User: The target is the core-binding domain of the tyrosine recombinase XerC from Mycobacterium bovis.

Target sequence: MQAILDEFDEYLALQCGRSVHTRRAYLGDLRSLFAFLADRGSSLDALTLSVLRSWLAATAGAGAARTTLARRTSAVKAFTAWAV

Starting nanobody, numbered sequentially along the chain: QVQLQESGGGLVQAGGSLRLSCAASGGTSNINLMGWFRQAPGKEREFVAASSKFTGSTYYADSVRGRFTISRDNAKNTVYLEMNSLKPEDTAVYYCAAAGVLLNIERFERGGDFWGQGTQVTVSS

Predicted starting complex, target first:
Amino acid sequence: MQAILDEFDEYLALQCGRSVHTRRAYLGDLRSLFAFLADRGSSLDALTLSVLRSWLAATAGAGAARTTLARRTSAVKAFTAWAV
Amino acid sequence: QVQLQESGGGLVQAGGSLRLSCAASGGTSNINLMGWFRQAPGKEREFVAASSKFTGSTYYADSVRGRFTISRDNAKNTVYLEMNSLKPEDTAVYYCAAAGVLLNIERFERGGDFWGQGTQVTVSS
């Protein structure tokens, strides 16, 4: 888990030029995603787009603010751009 | 582009051992799964083993479980396949493959995004 967070943080800083505040928020979002995977008995190696959509739906269903949902959507977009 | 270079193939007697290496270069920060496939003459390519950089998990085809061991040196971006108790049916061209984080293990077992040129392993009886 920490190794992928470190690699993604480096990507955000060096290739995307993102601020410290944005990077910390996106890393927090990824930690939530990884916890979501673990709670379902799954792992990063089993990740699918369906799981990503389910995580975003769970975020909305838990009453998260619109700005939190928008940020997590942006974090997923950045993550998928890096991960491809 | 990610480039993969295999080494370590050759001729070995049945019951023997062989170690394959695959080094990755060229923008490897997002590479998660790396592993091995093989193709015998006249047969379909089949999955052999995979190693996950970010989870540390290893995956094996049933036909090699217990005989083959995959390991990884992340500092060198290299995976190794230690093949023990080799059988004539292990004779094949062995290909290194790799994929980014979004290509999950079920999909990877059908093929990776990046491929090496292959290295011949021949097991004589």
């Amino acid at each position: 888990m920490q190794a992928i967070l470190d690699e993604f943080d480096e990507y955000l800083a060096l290739q995307c030029g993102r601020s410290v505040h944005t990077r910390r928020a996106y890393l927090g979002d990824l930690r939530s995603l990884f916890a979501f995977l673990a709670d379902r008995g799954s792992s990063l190696d089993a990740l699918t787009l369906s799981v990503l959509r389910s995580w975003l739906a769970a975020t909305a269903g838990a009453g998260a603010a619109r700005t939190t949902l928008a940020r997590r959507t942006s974090a997923v977009k950045a993550f998928t751009a890096w991960a491809v | 582009q990610v480039q993969l270079q295999e080494s370590g193939g050759g001729l070995v007697q049945a019951g023997g051992s062989l170690r394959l290496s695959c080094a990755a270069s060229g923008g490897t920060s997002n590479i998660n799964l790396m592993g091995w496939f093989r193709q015998a003459p006249g047969k379909e390519r089949e999955f052999v083993a995979a190693s996950s950089k970010f989870t540390g998990s290893t995956y094996y085809a049933d036909s090699v479980r217990g005989r083959f061991t995959i390991s990884r040196d992340n500092a060198k971006n290299t995976v190794y396949l230690e093949m023990n108790s080799l059988k004539p049916e292990d004779t094949a061209v062995y290909y290194c493959a790799a994929a980014g984080v979004l290509l999950n293990i079920e999909r990877f077992e059908r093929g990776g995004d990046f491929w090496g040129q292959g290295t011949q392993v021949t097991v004589s009886s």

All structures and outcomes here are computed rather than measured, with each effect reflecting how a model rates the predicted interface.

What happens with V101I and L102F in the binder's CDR3?

Model: The pair is strongly disfavored by the calculation. In the starting design, V101 rests against the target's I4, L44, W82 and A83, while L102 lies against its L47, T80 and A83. The candidate has no reliable predicted placement. Both substitutions stay hydrophobic but add bulk, so crowding is plausible, though neither can be blamed alone.

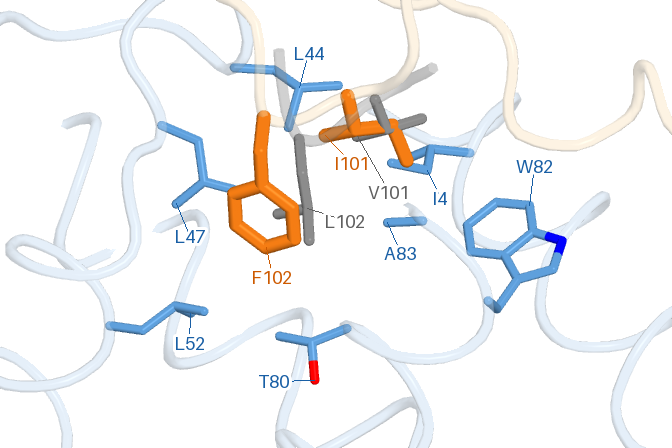
V101I and L102F near target I4, L44, L47, T80, W82 and A83, with old side chains gray, new ones orange and target residues blue. Here and below, any dashes link polar atoms that lie close in one sampled model; a bond that most other predictions lack is treated as absent in the text.

User: What about S52Y together with N104Y?

Model: The calculation strongly disfavors this candidate and cannot place it with confidence. Binder S52, in CDR2, originally hydrogen-bonds to target D45. Binder N104, in CDR3, touches the target's A46 and hydrogen-bonds to its L47 backbone. Tyrosine may be too long to reproduce these close polar contacts at one or both sites.

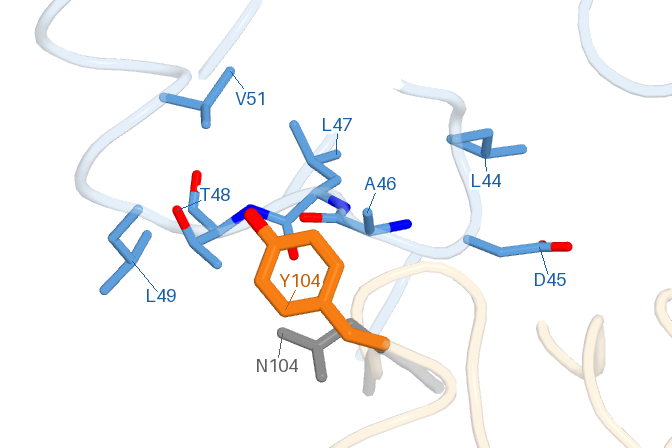
N104Y, overlaid on the earlier design's pose, near target D45, A46, L47 and T48.

User: How does Y59V fare in CDR2?

Model: It is heavily disfavored. Binder Y59 both leans against target D45 and hydrogen-bonds to it, and with valine no dependable arrangement emerges. A short side chain with no hydroxyl probably cannot reach the aspartate, and it has no hydrogen bond to offer.

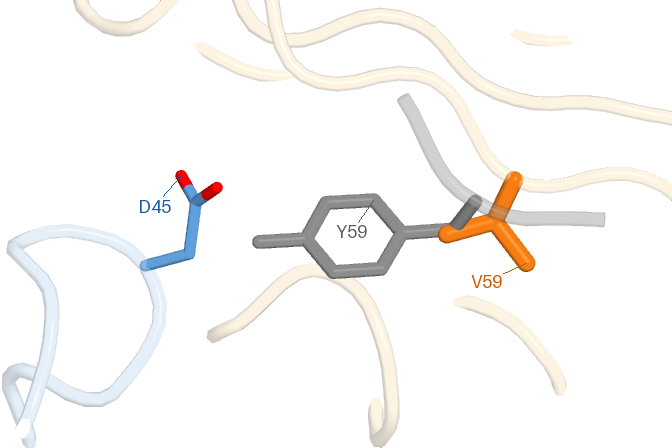
Y59V beside target D45.

User: And Y59H, which keeps a ring?

Model: Histidine is also strongly disfavored, leaving the binder's position uncertain. It can donate a hydrogen bond, but it is shorter than tyrosine. Together with the valine result, this suggests that the contact with target D45 depends on reach as well as polarity.

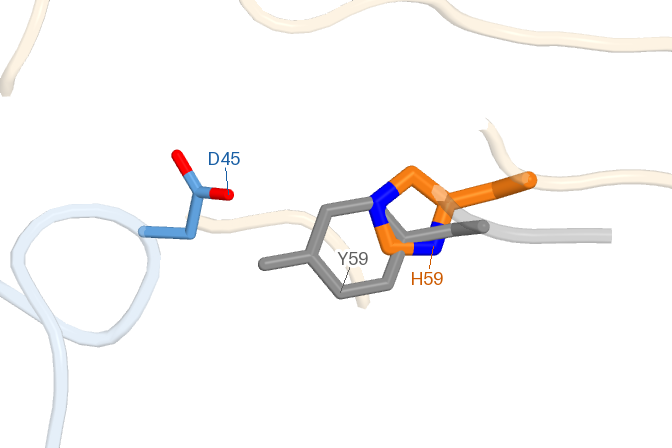
Y59H beside target D45.

User: What does L102P do?

Model: The calculation disfavors it by a wide margin. Leucine covers the target's L47, T80 and A83, whereas the proline candidate has no trustworthy modelled contacts. Proline offers less projecting hydrophobic surface, removes a backbone NH and restricts the loop's shape, any of which could matter.

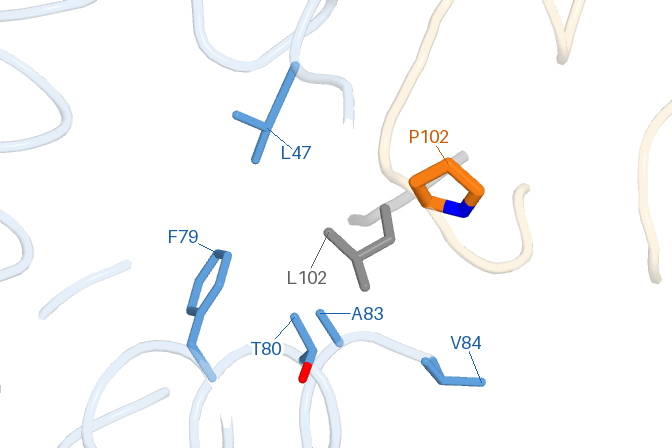
L102P, overlaid on the earlier design's pose, near target L47, F79, T80, A83 and V84.

User: What about I105T in CDR3?

Model: This substitution is favored by the calculation and gives the best design so far. Like isoleucine, threonine sits against target D45 and shares a backbone hydrogen bond with it. Elsewhere, binder L102 and N104 gain contact with target T48, while binder V101 loses its contact with target W82 and its backbone bond to A83. This mixed exchange does not clearly explain the gain.

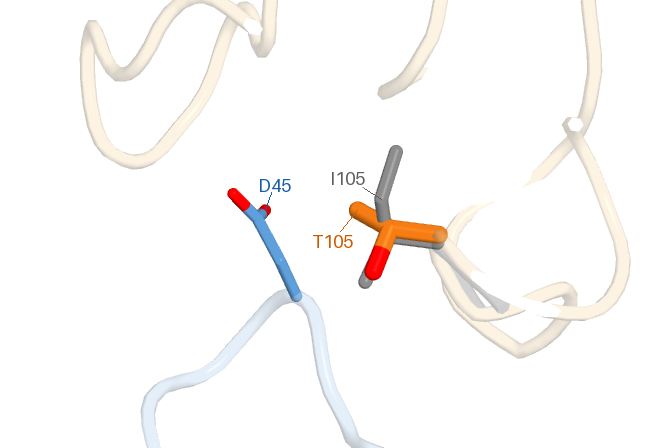
I105T beside target D45.

User: With T105 carried forward, how does V101L fare?

Model: It is strongly disfavored. Valine now touches the target's I4, L44, F79 and A83. Leucine keeps I4 and F79 and adds W82, but gives up L44 and A83. Binder F54 also loses target L44, and binder T105 loses its backbone bond to target D45. The longer side chain seems to shift the surrounding interface.

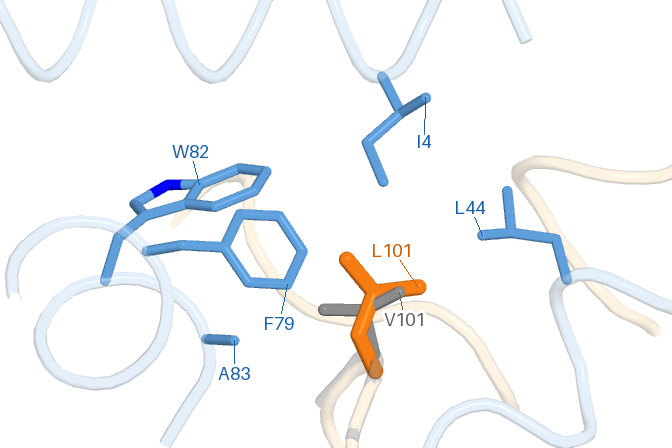
V101L among target I4, L44, F79, W82 and A83.

User: What happens with Y59S and L102Y?

Model: Together they are sharply disfavored, and no convincing complex is predicted. Serine removes the long side chain that reaches target D45. Tyrosine replaces a leucine surrounded by the target's L47, T48, L52, F79, T80 and A83. Either change could be responsible.

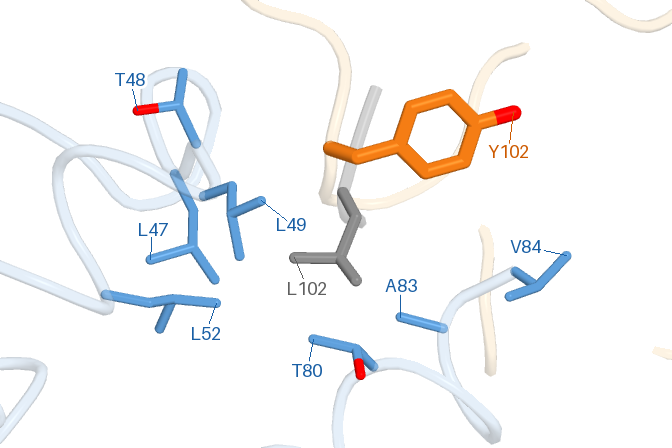
L102Y near target L47, T48, L52, T80 and A83.

User: And L102Y by itself?

Model: The calculation strongly disfavors it alone as well, again without a reliable placement. L102Y is therefore enough to account for the previous result, and the effect of Y59S remains unknown. The largely hydrophobic site around target L47, F79 and A83 probably accommodates leucine better than a rigid ring tipped with a hydroxyl.

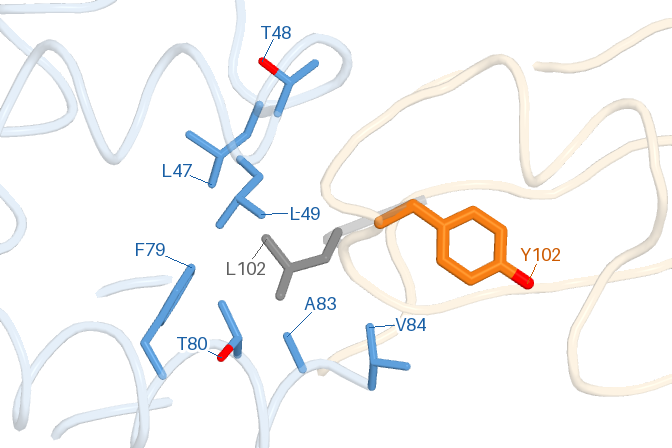
L102Y near target L47, T48, F79, T80 and A83.

User: What about G100W with L102T, both in CDR3?

Model: This candidate is heavily disfavored, and its position on the target is unresolved. Binder G100 only grazes target A83, so tryptophan adds a great deal of bulk there. Threonine, meanwhile, puts a shorter, more polar group in leucine's hydrophobic site. Losing leucine is a plausible cause given the other results at 102, but the two effects cannot be separated.

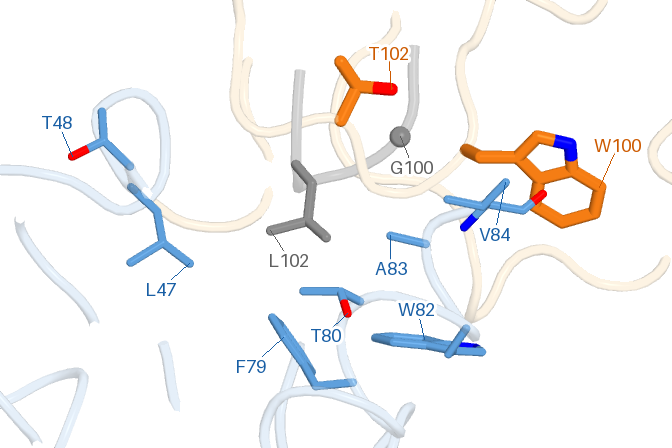
G100W and L102T near target L47, F79, T80, W82, A83 and V84.

User: How do S29N in CDR1 and V101I fare together?

Model: They are disfavored by the calculation. Binder S29 hydrogen-bonds to target W82, whereas asparagine only brushes the target's E7 and W82. Isoleucine at 101 keeps target I4, F79 and A83 but trades L44 for W82. The cost could come from the lost bond, the altered packing or both.

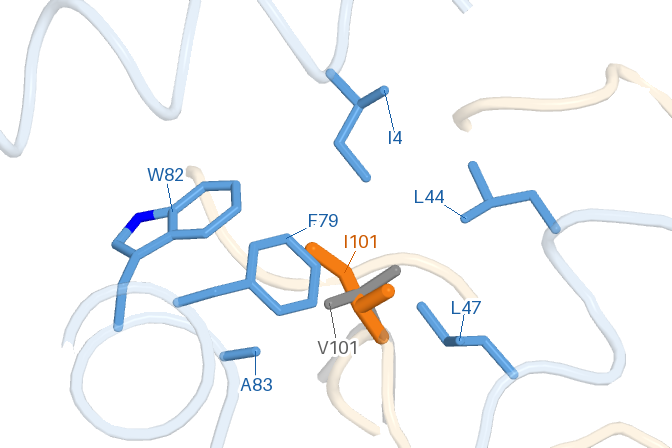
V101I among target I4, L44, F79, W82 and A83.

User: What about S29G with G100F?

Model: The calculation favors this pair, making it the best design so far. Glycine at 29 gives up the hydrogen bond to target W82, so that bond appears dispensable. Phenylalanine at 100 lies against target V84, where glycine made only a glancing contact with A83. Binder L102 gains a backbone bond to target A83, and binder V101 trades target I4 for W82. The added hydrophobic contact is a plausible benefit, although neither substitution is isolated.

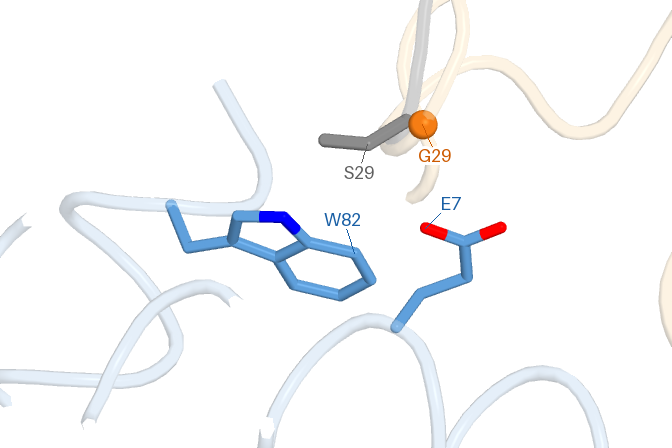
S29G near target E7 and W82.

User: Keeping G29 and F100, what does the reversal T105I do?

Model: It is favored and becomes the best design so far. Position 105 keeps the same contacts with target D45. Binder V101 gains packing against target L44 and a backbone bond to A83, and binder N104 bonds to the backbone of target L47, while binder T55 loses contact with L44. Since threonine is favored in the starting design, the preference at 105 appears to depend on the rest of the binder.

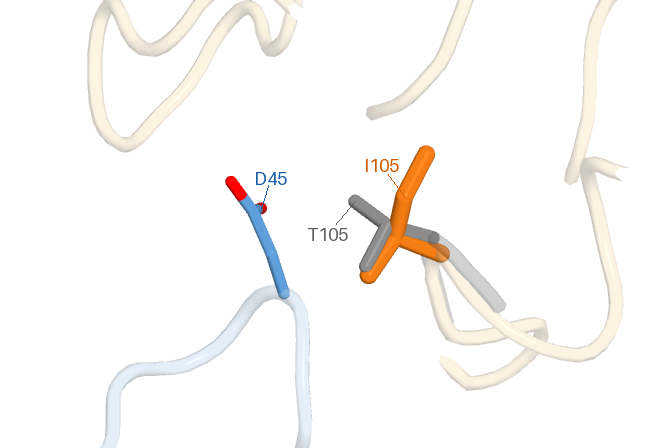
T105I beside target D45.

User: With I105 restored, how does T55N in CDR2 fare?

Model: It is strongly disfavored by the calculation. Threonine both nestles against target D45 and hydrogen-bonds to it, while the asparagine candidate cannot be reliably positioned. An amide can also donate a hydrogen bond, so the site probably depends on threonine's compact shape and the placement of its hydroxyl.

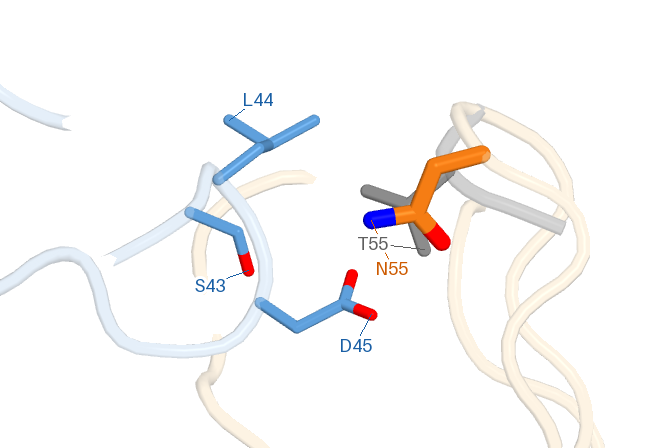
T55N, overlaid on the earlier design's pose, near target S43, L44 and D45.

User: What happens with F54Y and F100G?

Model: The combination is disfavored by a large margin. Tyrosine at 54, in CDR2, retains contact with the target's A3, I4, E7 and L44 and adds a hydrogen bond to E7. Glycine at 100 gives up target V84. Binder V101 and L102 both lose their backbone bonds to target A83, and V101 loses target W82, though binder N30 gains contact with A83. This fits the idea that F100 helps seat CDR3, but a cost from F54Y cannot be excluded.

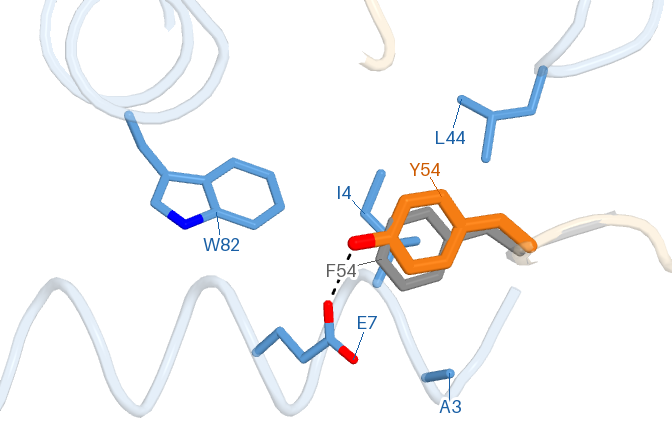
F54Y among target A3, I4, E7, L44 and W82.

User: And T55K with S57Y?

Model: The calculation heavily disfavors them and finds no dependable arrangement. Binder T55 hydrogen-bonds to target D45, which binder S57 only skims. Lysine might seem a natural partner for aspartate, but both new side chains are much larger, and there may be too little room around D45 for one or both.

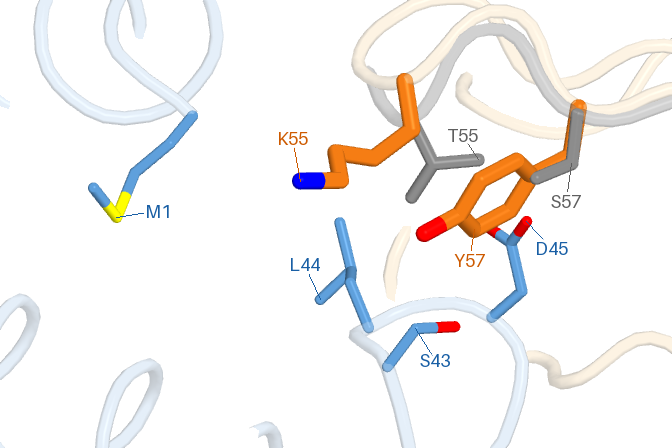
T55K and S57Y, overlaid on the earlier design's pose, near target M1, S43, L44 and D45.

User: What does L102D do?

Model: Aspartate is strongly disfavored, with no credible placement of the binder. In the best design so far, leucine touches the target's L47, T80, A83 and V84 and shares a backbone bond with A83. Aspartate would probably sacrifice that packing and bring a charge onto a mostly nonpolar surface.

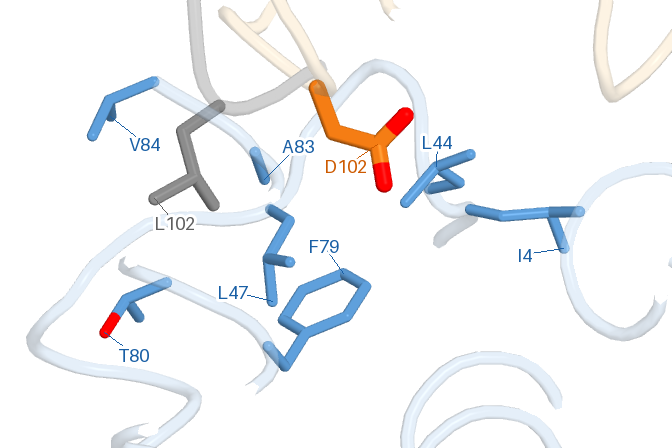
L102D, overlaid on the earlier design's pose, near target L47, F79, T80, A83 and V84.

User: How does N30Q in CDR1 fare?

Model: Although chemically conservative, it is sharply disfavored. Asparagine rests on target W82 and hydrogen-bonds to its backbone. Glutamine keeps the packing but loses the bond, while binder V101 gains contact with target I4. The extra methylene probably carries the amide out of bonding position.

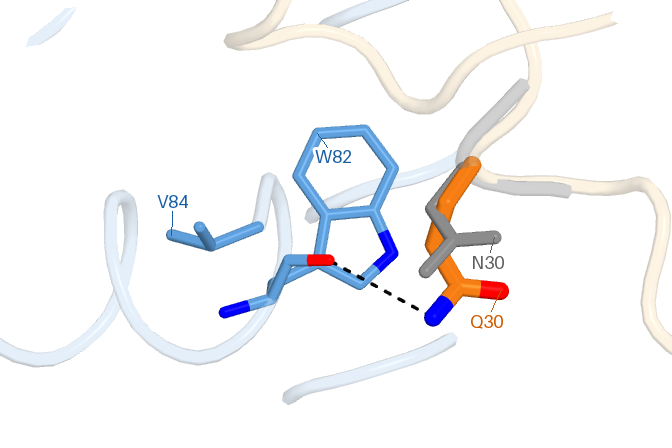
N30Q near target W82 and V84.

User: What about I105L?

Model: The calculation is essentially indifferent, so the best design so far keeps I105. Leucine preserves the backbone hydrogen bond with target D45 but no longer packs against it. All three residues modelled at 105 can make that bond, which suggests that the backbone matters more here than the exact side chain.

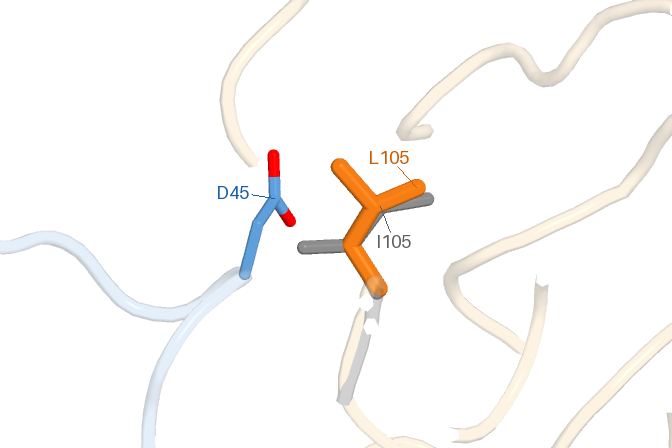
I105L beside target D45.

User: Which design is best overall?

Model: It is the starting nanobody with S29G and G100F, position 105 having returned to isoleucine. The calculation strongly favors it over the start, and its interface is predicted with confidence.

Its sequence: QVQLQESGGGLVQAGGSLRLSCAASGGTGNINLMGWFRQAPGKEREFVAASSKFTGSTYYADSVRGRFTISRDNAKNTVYLEMNSLKPEDTAVYYCAAAFVLLNIERFERGGDFWGQGTQVTVSS

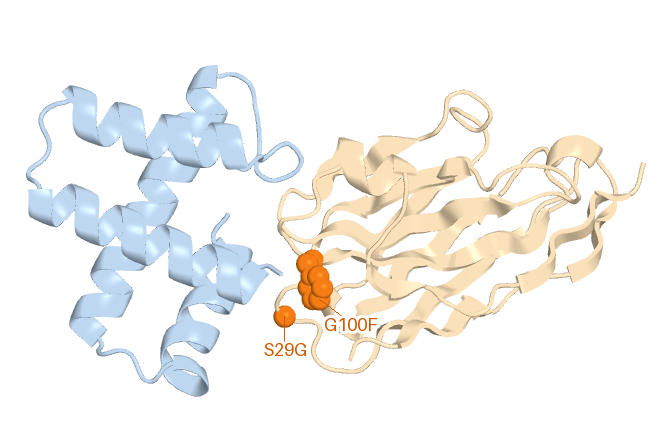
The whole final complex, with the target pale blue, the binder pale orange and the side chains that differ from the start as orange spheres.

User: What does this target want from a binder?

Model: The predictions favor a close-fitting set of hydrogen-bond donors around target D45, supplied by binder N32, S52, T55 and Y59. Single substitutions support compact threonine at 55 and long-reaching tyrosine at 59. Nearby, binder N104 bonds to the backbone of target L47, and position 105 pairs with the D45 backbone while tolerating some side-chain variety.

They also favor hydrophobic CDR3 residues against the target's L44, L47, W82, A83 and V84: valine at 101 and leucine at 102, both with backbone bonds to A83. Phenylalanine at 100 covers target V84 and is favored in combination with glycine at 29. Binder N30 appears to have the length needed to bond to the backbone of target W82. Binder F54 covers target A3, I4, E7 and L44, and binder K53 forms a salt bridge with E7, though neither is varied alone.

The predictions argue against larger side chains at 101, aromatic, charged or proline residues at 102, shorter ones at 59, and longer ones at 30 or 55. At these positions, shape and reach appear to matter even when the chemistry stays similar.